# Tuning a Nanobody Loop by Loop Against a Thermotogales DUF5659 Domain

## The starting design and how it sits

Let's begin with the two partners. The target is a DUF5659 domain-containing protein from Thermotogales, and the chain shown may be one domain of a longer protein. The binder is a nanobody of 120 residues. Binder numbering here simply runs along the chain, so it will not match the usual antibody schemes.

Target sequence: MREMSDFEKLSSMLIQYAAMLNTKIWICEKIGRRLSCIARAGDERYTESFIVYEDEKYLMFAEREIDEDEYVLIREIIERVKEMREPSESSDLKE

Starting binder sequence: QVQLQESGGGLVQAGGSLRLSCAASGSINLISTMGWYRQAPGKQRELVAHSTRFGETDYADSVKGRFTISRDNAKNTVYLQMNSLKPEDTAVYYCNAETWDVGGDMEDYWGQGTQVTVSS

The two are predicted to dock like this:
């Protein structure tokens, strides 16, 4: 059995949240002025999308706007992305 | 595919105030950052202020404390409140939007500009 890639692991997690939010979601890493997709719950393209999260490293899209009370799930997604992709040391997380 | 329409420029005496507006239309769902640049005759275009979709702001040192950027995401409109205006603020002010396109590249869009003239 081959090990799942980071893309596959993150996408599996993201599919659960996309179901809870009833929307397709994509997460990309920013590399200069370009994006590299690191997780996906939905089609390969994101033509009818809304930015739901952005910081210096990451950009998250959804197929609909996210209501204010749903943003706790967006924060959870990004926290898990950072746990998987960044050193586990220092945490200056605002939460 | 993003169109930007500025308004609110004009002539004002030193110490006065103006409020600029910039409305975005077209392919607006992927607009990340909106903001204002200015260009005086014979000078390079310089950043004045910008705001991210989630409310983070940045200002040129020369306008801090006098200018305030705000953004209404529902209207895809950005505002620049300019107080305590000085003759050196005289310039054409340009709205800018940075967008992520479907191929994953950031693109810039610019308005036509609105003249702000501050007389002494």
């Amino acid at each position: 059995m081959r090990e799942m890639s980071d893309f596959e692991k993150l996408s599996s997690m993201l599919i659960q949240y996309a179901a809870m939010l009833n929307t397709k979601i994509w997460i990309c890493e920013k590399i200069g002025r370009r994006l590299s997709c690191i997780a996906r719950a939905g089609d390969e393209r994101y033509t009818e999308s809304f930015i739901v999260y952005e910081d210096e490293k990451y950009l998250m899209f959804a197929e609909r706007e996210i209501d204010e009370d749903e943003y706790v799930l967006i924060r959870e997604i990004i926290e898990r992305v950072k746990e998987m992709r960044e050193p586990s040391e220092s945490s200056d997380l605002k939460e | 595919q993003v169109q930007l329409q500025e308004s609110g420029g004009g002539l004002v005496q030193a110490g006065g105030s103006l409020r600029l507006s910039c409305a975005a239309s077209g392919s607006i769902n992927l607009i990340s950052t909106m903001g204002w640049y200015r260009q005086a005759p014979g000078k390079q275009r310089e950043l004045v202020a910008h705001s991210t979709r989630f409310g983070e702001t940045d200002y040129a040192d020369s306008v801090k404390g006098r200018f305030t950027i705000s953004r209404d995401n529902a209207k895809n409109t950005v505002y620049l409140q300019m107080n305590s205006l000085k003759p050196e603020d005289t310039a054409v002010y340009y709205c800018n939007a940075e967008t992520w396109d479907v191929g994953g590249d950031m693109e810039d869009y610019w308005g036509q500009g609105t003249q702000v003239t501050v007389s002494s």

Everything you will hear about structure and binding is a model's prediction, not a laboratory result.

The nanobody meets the target with all three of its loops. The centerpiece is W100 in CDR3, which lies against the target's K30, R33, R34, L35 and L59 and hydrogen-bonds to the target's E54. Farther along CDR3, D105 and D108 form salt bridges with the target's R34 and R33, while the backbones of G104 and M106 pair with those of L35 and R33.

CDR1 brings N29 against the target's F50, L30 against S49 and F61, and S32 to a hydrogen bond with E54. In CDR2, R53 rests on the target's I51, and F54 covers I51, Y53 and E54. So the target offers a greasy strand surface with arginines on one side and acidic residues on the other. Keep that picture in mind, and try guessing each outcome as the replacement comes up.

## Trial 1: E98R

If E98R is tested, it should come out level with the parent sequence, which here is the starting design. That is the prediction, and the parent stays as it was.

E98 sits early in CDR3 and only grazes the target's R33. Arginine at 98 settles on nothing in particular. A plausible reading is that so slight a contact leaves little to lose, even when the charge flips. Around it, N29 gains a hydrogen bond to the target's S49 and V102 reaches W26 and F61, while L30, F54 and W100 each give up a contact.

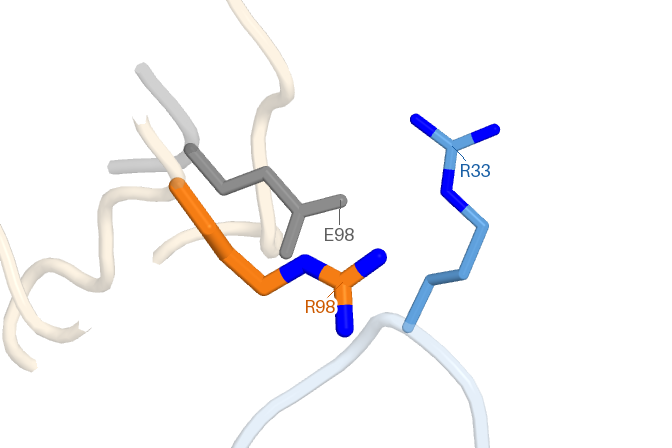
Close-up of E98R, with the old side chain in gray, the new one in orange and the target's R33 in blue. Here and below, any dashes link polar atoms that lie close in one sampled model; the text counts only contacts that most of the models share.

## Trial 2: V102G

If V102G is applied to the binder, predicted binding will go up. The replacement is carried forward into the parent sequence.

V102 is near the middle of CDR3, where the valine has only a faint contact with the target's Y46. Glycine's backbone instead hydrogen-bonds to the target's W26 and S49. Close by, D101 gains a hydrogen bond to Y46, W100 reaches F61, and N29 hydrogen-bonds to the backbone of S49. There are costs: S32 loses E54, L30 loses F61, and G104 loses its pairing with L35. Perhaps removing the side chain lets this stretch of loop settle closer to the target.

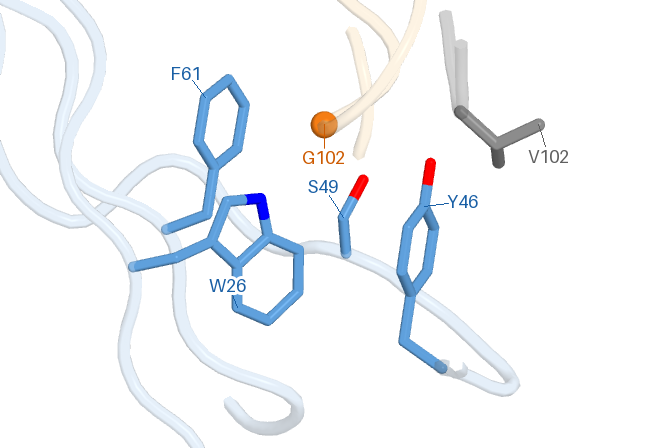
Close-up of V102G, the old binder laid onto the new pose, with the target's W26, Y46, S49 and F61.

## Trial 3: G102L

Relative to the parent sequence, G102L makes the binder a predicted equivalent, no better and no worse. The glycine is kept.

This is the same CDR3 position, now with a large greasy side chain. The backbone hydrogen bonds to the target's W26 and S49 disappear, and leucine lies against Y46 and T47 instead. D101 lets go of Y46 and W100 of F61, but S32 and W100 both hydrogen-bond to E54. It looks like a trade, with greasy contact standing in for lost polar ones.

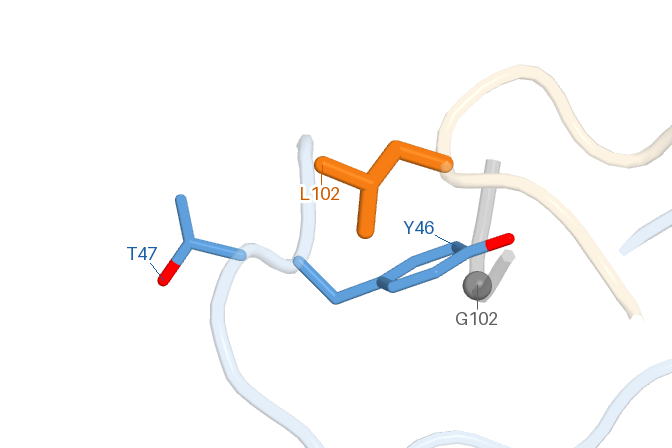
Close-up of G102L, the old binder laid onto the new pose, with the target's Y46 and T47.

## Trial 4: G103P

The binder is changed by G103P. What follows for binding, the model predicts, is severe impairment, and the parent sequence stands.

G103 is the next residue along CDR3, and its backbone hydrogen-bonds to the target's Y46. With proline there, the model no longer settles on a reliable placement for the residue, so there are no new contacts to interpret. Proline is far more rigid than glycine, and this loop may not tolerate that stiffness.

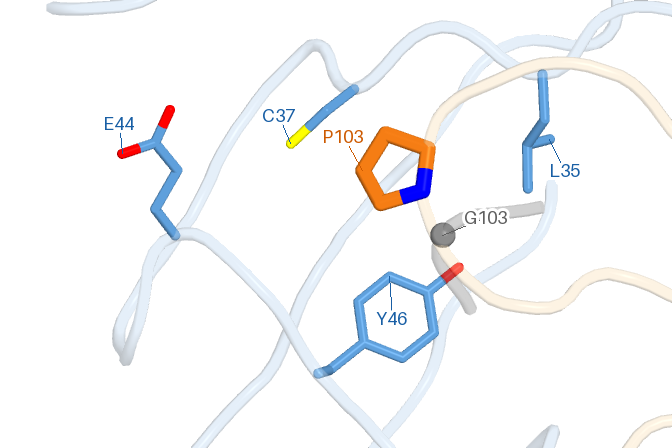
Close-up of G103P, with the target's L35, C37, E44 and Y46.

## Trial 5: R53K

If R53K is tested, it should come out ahead of the parent sequence, according to the prediction. The lysine is carried forward.

Position 53 is in CDR2. In the current parent, the arginine makes only light contact with the target's I51. The lysine side chain hydrogen-bonds to the backbone of I51 and forms a salt bridge with the target's E65. Both residues are positively charged, so charge alone cannot separate them. The likelier difference is that lysine's slimmer, shorter side chain finds partners here that arginine does not.

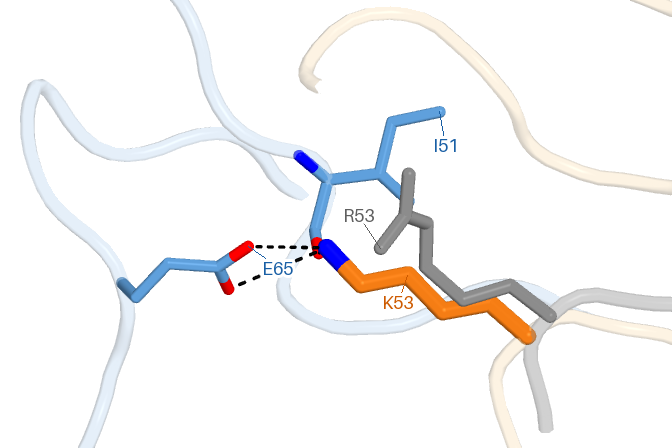
Close-up of R53K, with the target's I51 and E65.

## Trial 6: S32L/F54M

If S32L/F54M is applied to the binder, predicted binding will go down, and by a lot. Neither replacement is kept.

S32 in CDR1 lightly touches the target's I51 and E54. F54 in CDR2 is much busier, lying across I51, V52, Y53, E54 and Y71. With leucine and methionine in place, neither residue has a pose the model trusts. One possibility is that leucine is too bulky and greasy for a spot beside the acidic E54. Still, the two changes came together, so the blame cannot be divided.

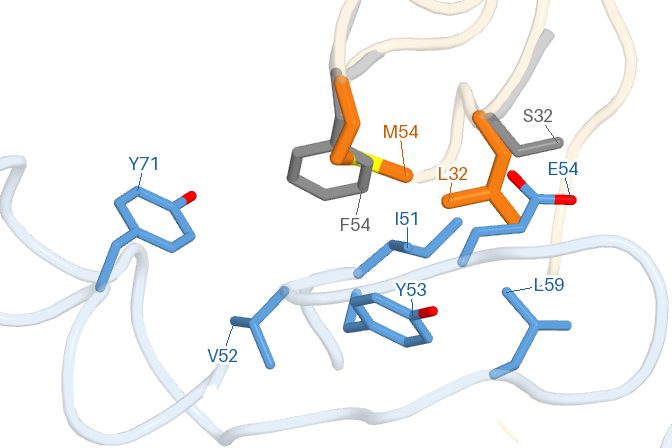
Close-up of S32L/F54M, the variant laid onto the earlier design's pose, with the target's I51, V52, Y53, E54, L59 and Y71.

## Trial 7: D101V/G102K

Relative to the parent sequence, D101V/G102K makes the binder a far poorer predicted binder of the target. The parent is unchanged.

Back to CDR3. D101 hydrogen-bonds to the target's Y46, and the backbone of G102 to W26 and S49. Valine and lysine hold on to none of this, and neither finds a lasting contact of its own. W100 also slips off I51 and F61. L30 and S32 pick up contacts in CDR1, evidently without making up the difference. Valine's side chain cannot hydrogen-bond, which probably matters at 101, but this pair doesn't tell us how much each change costs.

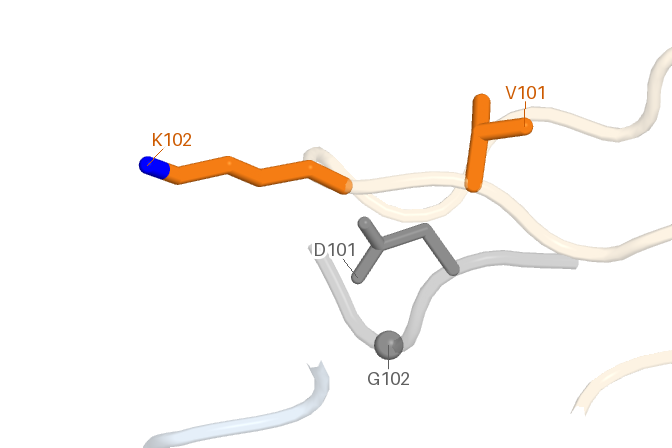
Close-up of D101V/G102K, the old binder laid onto the new pose, with no target residue close enough to be drawn.

## Trial 8: G102A

The binder is changed by G102A. What follows for predicted binding is a large impairment, so glycine stays.

This is the smallest side chain one could add, and it is tested alone. Alanine loses the backbone hydrogen bonds to the target's W26 and S49 and has only a weak brush with Y46 in return. D101 loses Y46, and W100 loses I51 and F61. Size by itself is a poor explanation, since the much larger leucine came out level, though against an earlier parent. A better guess is that leucine's greasy surface repays some of the loss, and alanine has too little to offer.

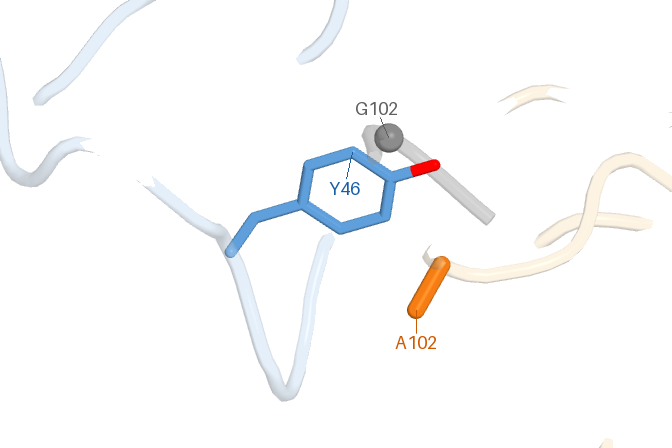
Close-up of G102A, the old binder laid onto the new pose, with the target's Y46.

## Trial 9: D101L

If D101L is tested, it should come out far behind the parent sequence, the model predicts. The aspartate is retained.

Here position 101 is on its own. The hydrogen bond from D101 to the target's Y46 is gone, and leucine merely skims T47. The neighbors suffer too: G102 loses its backbone hydrogen bonds to W26 and S49, and W100 loses I51. L30 regains F61, and G104 again pairs with L35. The simplest inference is that a greasy side chain cannot replace the polar one that holds Y46.

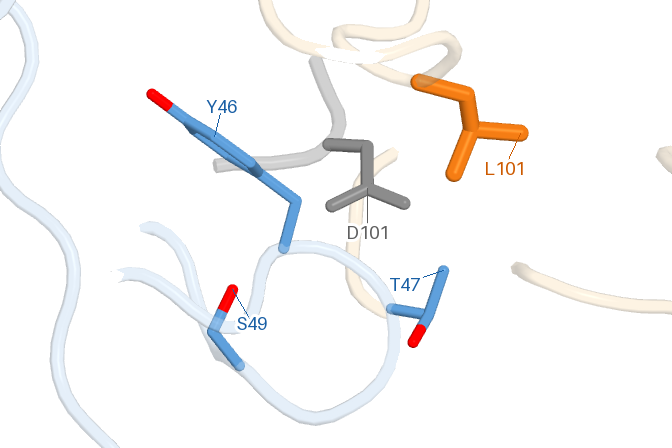
Close-up of D101L, with the target's Y46, T47 and S49.

## Trial 10: G103D

If G103D is applied to the binder, predicted binding will go down sharply. Glycine remains at 103.

The backbone hydrogen bond from G103 to the target's Y46 is lost, and the aspartate finds no lasting partner. D101 also loses Y46, and W100 again leaves I51 and F61. S32 regains E54 and G104 regains L35, but the predicted balance is still heavily negative. As with proline at this site, adding any side chain may disturb a tight part of the loop.

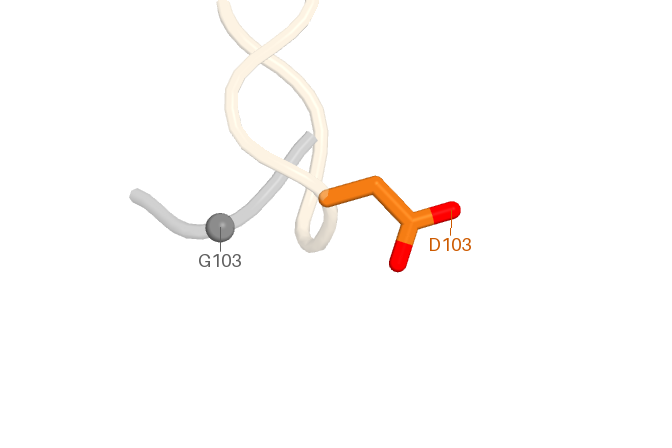
Close-up of G103D, the old binder laid onto the new pose, with no target residue close enough to be drawn.

## Trial 11: D101S/D105S

Relative to the parent sequence, D101S/D105S makes the binder a much poorer one by prediction. Both aspartates stay.

Serine at 101 is polar, yet it does not recover the hydrogen bond to the target's Y46. At 105 the contact is slight before and after, in both cases with the target's R33 and R34. W100 loses I51 and F61, and G102 loses W26. Taking negative charge away from two arginines is a reasonable suspect, as is the loss at Y46, but the pair cannot be split.

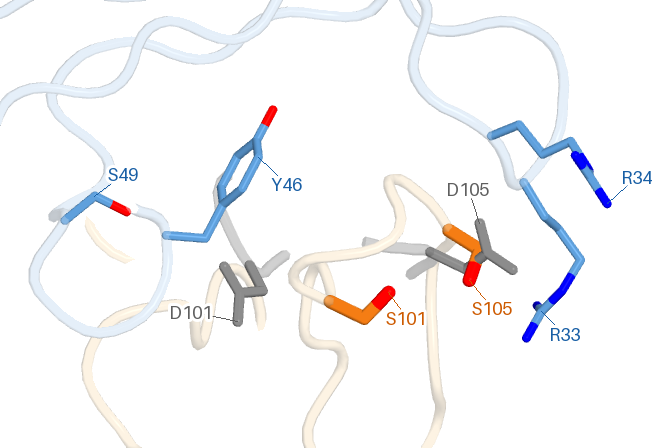
Close-up of D101S/D105S, with the target's R33, R34, Y46 and S49.

## Trial 12: S32G/F54S

The binder is changed by S32G/F54S. What follows for binding is a predicted enhancement, and both replacements join the parent sequence.

These are the CDR1 and CDR2 positions of trial 6. G32 touches the target's I51 and E54 as lightly as serine did. S54 gives up the broad greasy coverage of phenylalanine, keeping only Y53, but it hydrogen-bonds to E54 through both its backbone and its side chain. N29 now pairs backbone to backbone with I51, T33 hydrogen-bonds to E54, and T52 rests on E54. K53 loses its salt bridge with E65. Small, polar residues seem to suit this acidic edge, though the pair doesn't show which change helps more.

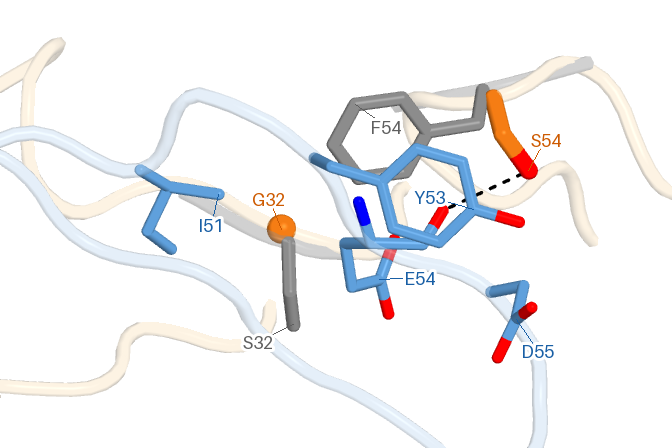
Close-up of S32G/F54S, the old binder laid onto the new pose, with the target's I51, Y53, E54 and D55.

## Trial 13: M106L

If M106L is tested, it should come out behind the parent sequence, again by prediction. Methionine is kept.

M106 is late in CDR3, lying against the target's R33 and hydrogen-bonding to it through the backbone. Leucine, also greasy, keeps every one of those contacts. What goes missing is elsewhere: W100 loses F61 and D101 loses Y46. The contacts at 106 itself do not explain the drop.

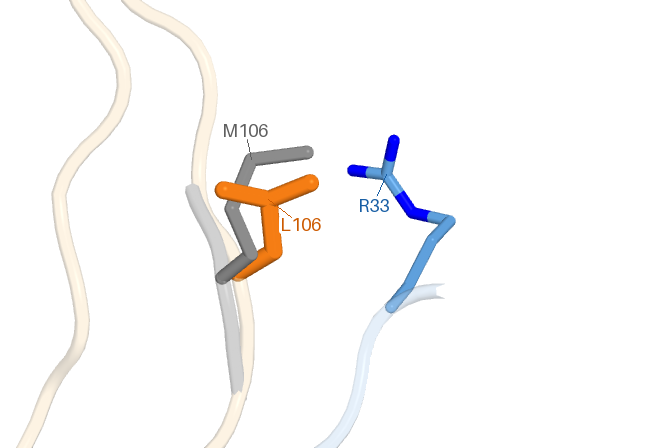
Close-up of M106L, with the target's R33.

## Trial 14: E56G

If E56G is applied to the binder, predicted binding will stay flat. The parent sequence keeps its glutamate.

The binder's E56, in CDR2, lies against the target's D55 and hydrogen-bonds to the backbone of the target's own E56. It also sits near the negative charges of both those residues. Glycine makes no lasting contact at all. Perhaps losing the hydrogen bond and easing the repulsion roughly cancel out.

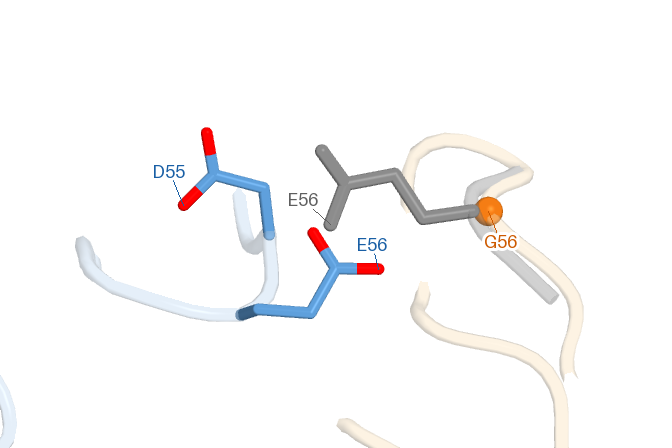
Close-up of E56G, with the target's D55 and E56.

## Trial 15: I31L/T33Y

Relative to the parent sequence, I31L/T33Y makes the binder a far poorer binder of the target, as modelled. Neither change is adopted.

Both positions are in CDR1. Residue 31 has the same faint contact with the target's I51 either way. T33 hydrogen-bonds to E54 through backbone and side chain. Tyrosine keeps the backbone bond, lies against E54 and reaches the backbones of D55 and E56, which sounds attractive. But T52 loses D55, K53 loses its backbone hydrogen bond to E54, and S54 loses its side-chain bond there. The bulkier tyrosine may be crowding CDR2, though I31L came along with it.

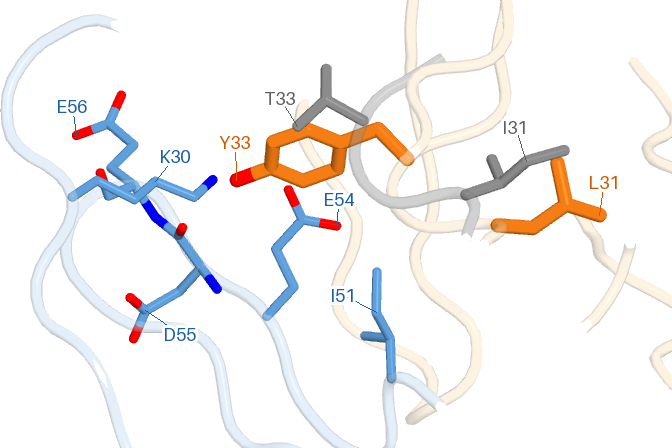
Close-up of I31L/T33Y, with the target's K30, I51, E54, D55 and E56.

## Trial 16: G32R

The binder is changed by G32R. What follows for predicted binding is severe impairment, and glycine stays at 32.

On charge alone, arginine beside the target's E54 sounds appealing. Yet the model finds no placement for it that it trusts, so again there are no new contacts to read. Bulk is the likely problem, which would also fit the poor showing of leucine here in trial 6.

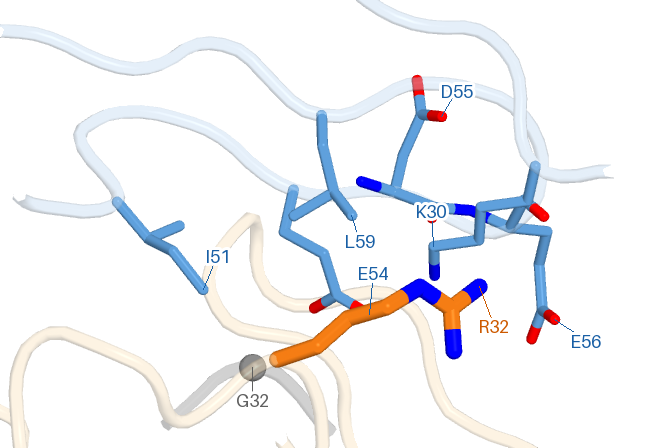
Close-up of G32R, the variant laid onto the earlier design's pose, with the target's K30, I51, E54, D55, E56 and L59.

## Trial 17: H50A

If H50A is tested, the prediction is that it should come out behind the parent sequence. Histidine remains.

H50, at the start of CDR2, has no lasting contact with the target, and neither does alanine. The changes appear in CDR3, where W100 loses I51 and F61, D101 loses Y46, and G104 regains L35. Histidine may support the loops from within the binder, but the contacts do not show how.

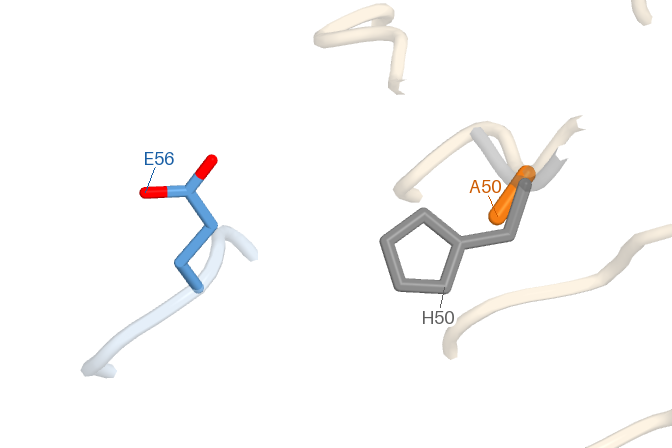
Close-up of H50A, with the target's E56.

## Trial 18: G102N

If G102N is applied to the binder, predicted binding will go down. The glycine is kept.

Asparagine lies against the target's Y46 and hydrogen-bonds to S49, so it is hardly idle. But the backbone hydrogen bonds to W26 and S49 are gone, and so is the one from D101 to Y46. G104 pairs with L35 again. A polar side chain apparently does not make up for what the glycine backbone provides.

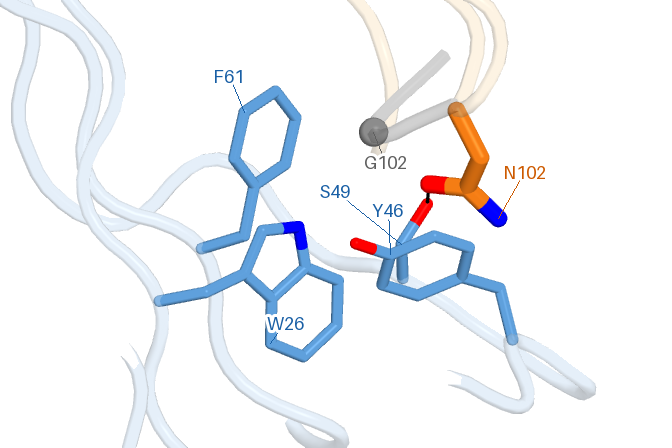
Close-up of G102N, with the target's W26, Y46, S49 and F61.

## Where the design ends up

The overall best is the parent sequence from trial 12, carrying V102G, R53K, S32G and F54S. It is predicted to be far better than the starting design, and its interface is modelled with confidence.

Final binder sequence: QVQLQESGGGLVQAGGSLRLSCAASGSINLIGTMGWYRQAPGKQRELVAHSTKSGETDYADSVKGRFTISRDNAKNTVYLQMNSLKPEDTAVYYCNAETWDGGGDMEDYWGQGTQVTVSS

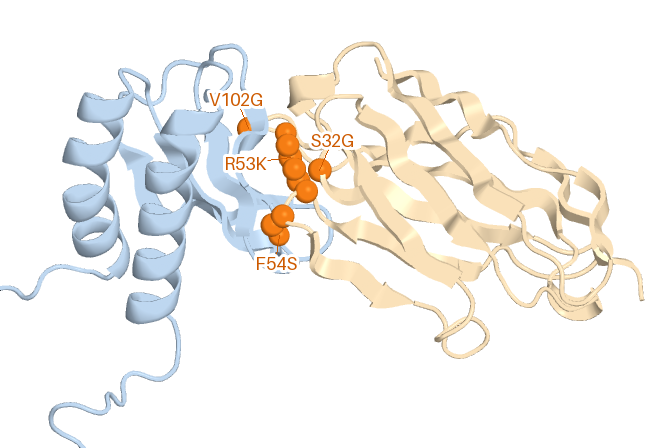
The whole final complex, target in pale blue and binder in pale orange, with the side chains that differ from the start as orange spheres.

## What this target wants from a binder

The predictions favor a binder built around W100, a large aromatic lying across the target's K30, R33, R34, L35, I51, L59 and F61. No trial replaces it, so its importance is inferred from its contacts. Several poorer variants do loosen its hold on I51 or F61.

Beside it, the predictions favor aspartate at 101, hydrogen-bonded to the target's Y46. Leucine alone is far worse there, and valine and serine fare no better in company. At 102, glycine is the safest choice: leucine matches it in one setting, while alanine and asparagine fall behind. At 103, keep glycine, since both proline and aspartate are heavily penalized.

Facing the target's R33 and R34, negative charge makes sense at 105 and 108, though only 105 is probed, and never alone. Methionine at 106 is preferred to leucine.

Toward the target's acidic edge, around E54 and D55, the predictions favor small residues. Glycine at 32 and serine at 54 do well together, and bulk at 32 is best avoided. Threonine at 33 looks better than tyrosine, with the caveat that residue 31 changed too. Lysine at 53 beats arginine, while 56 tolerates glycine and 98 tolerated arginine in the starting design.

The broader lesson is that a new contact is not automatically a gain. G104 pairs with L35 again in several losing variants and rescues none of them. So when judging a replacement here, ask first what happens to W100 and D101, and only then what the new side chain touches.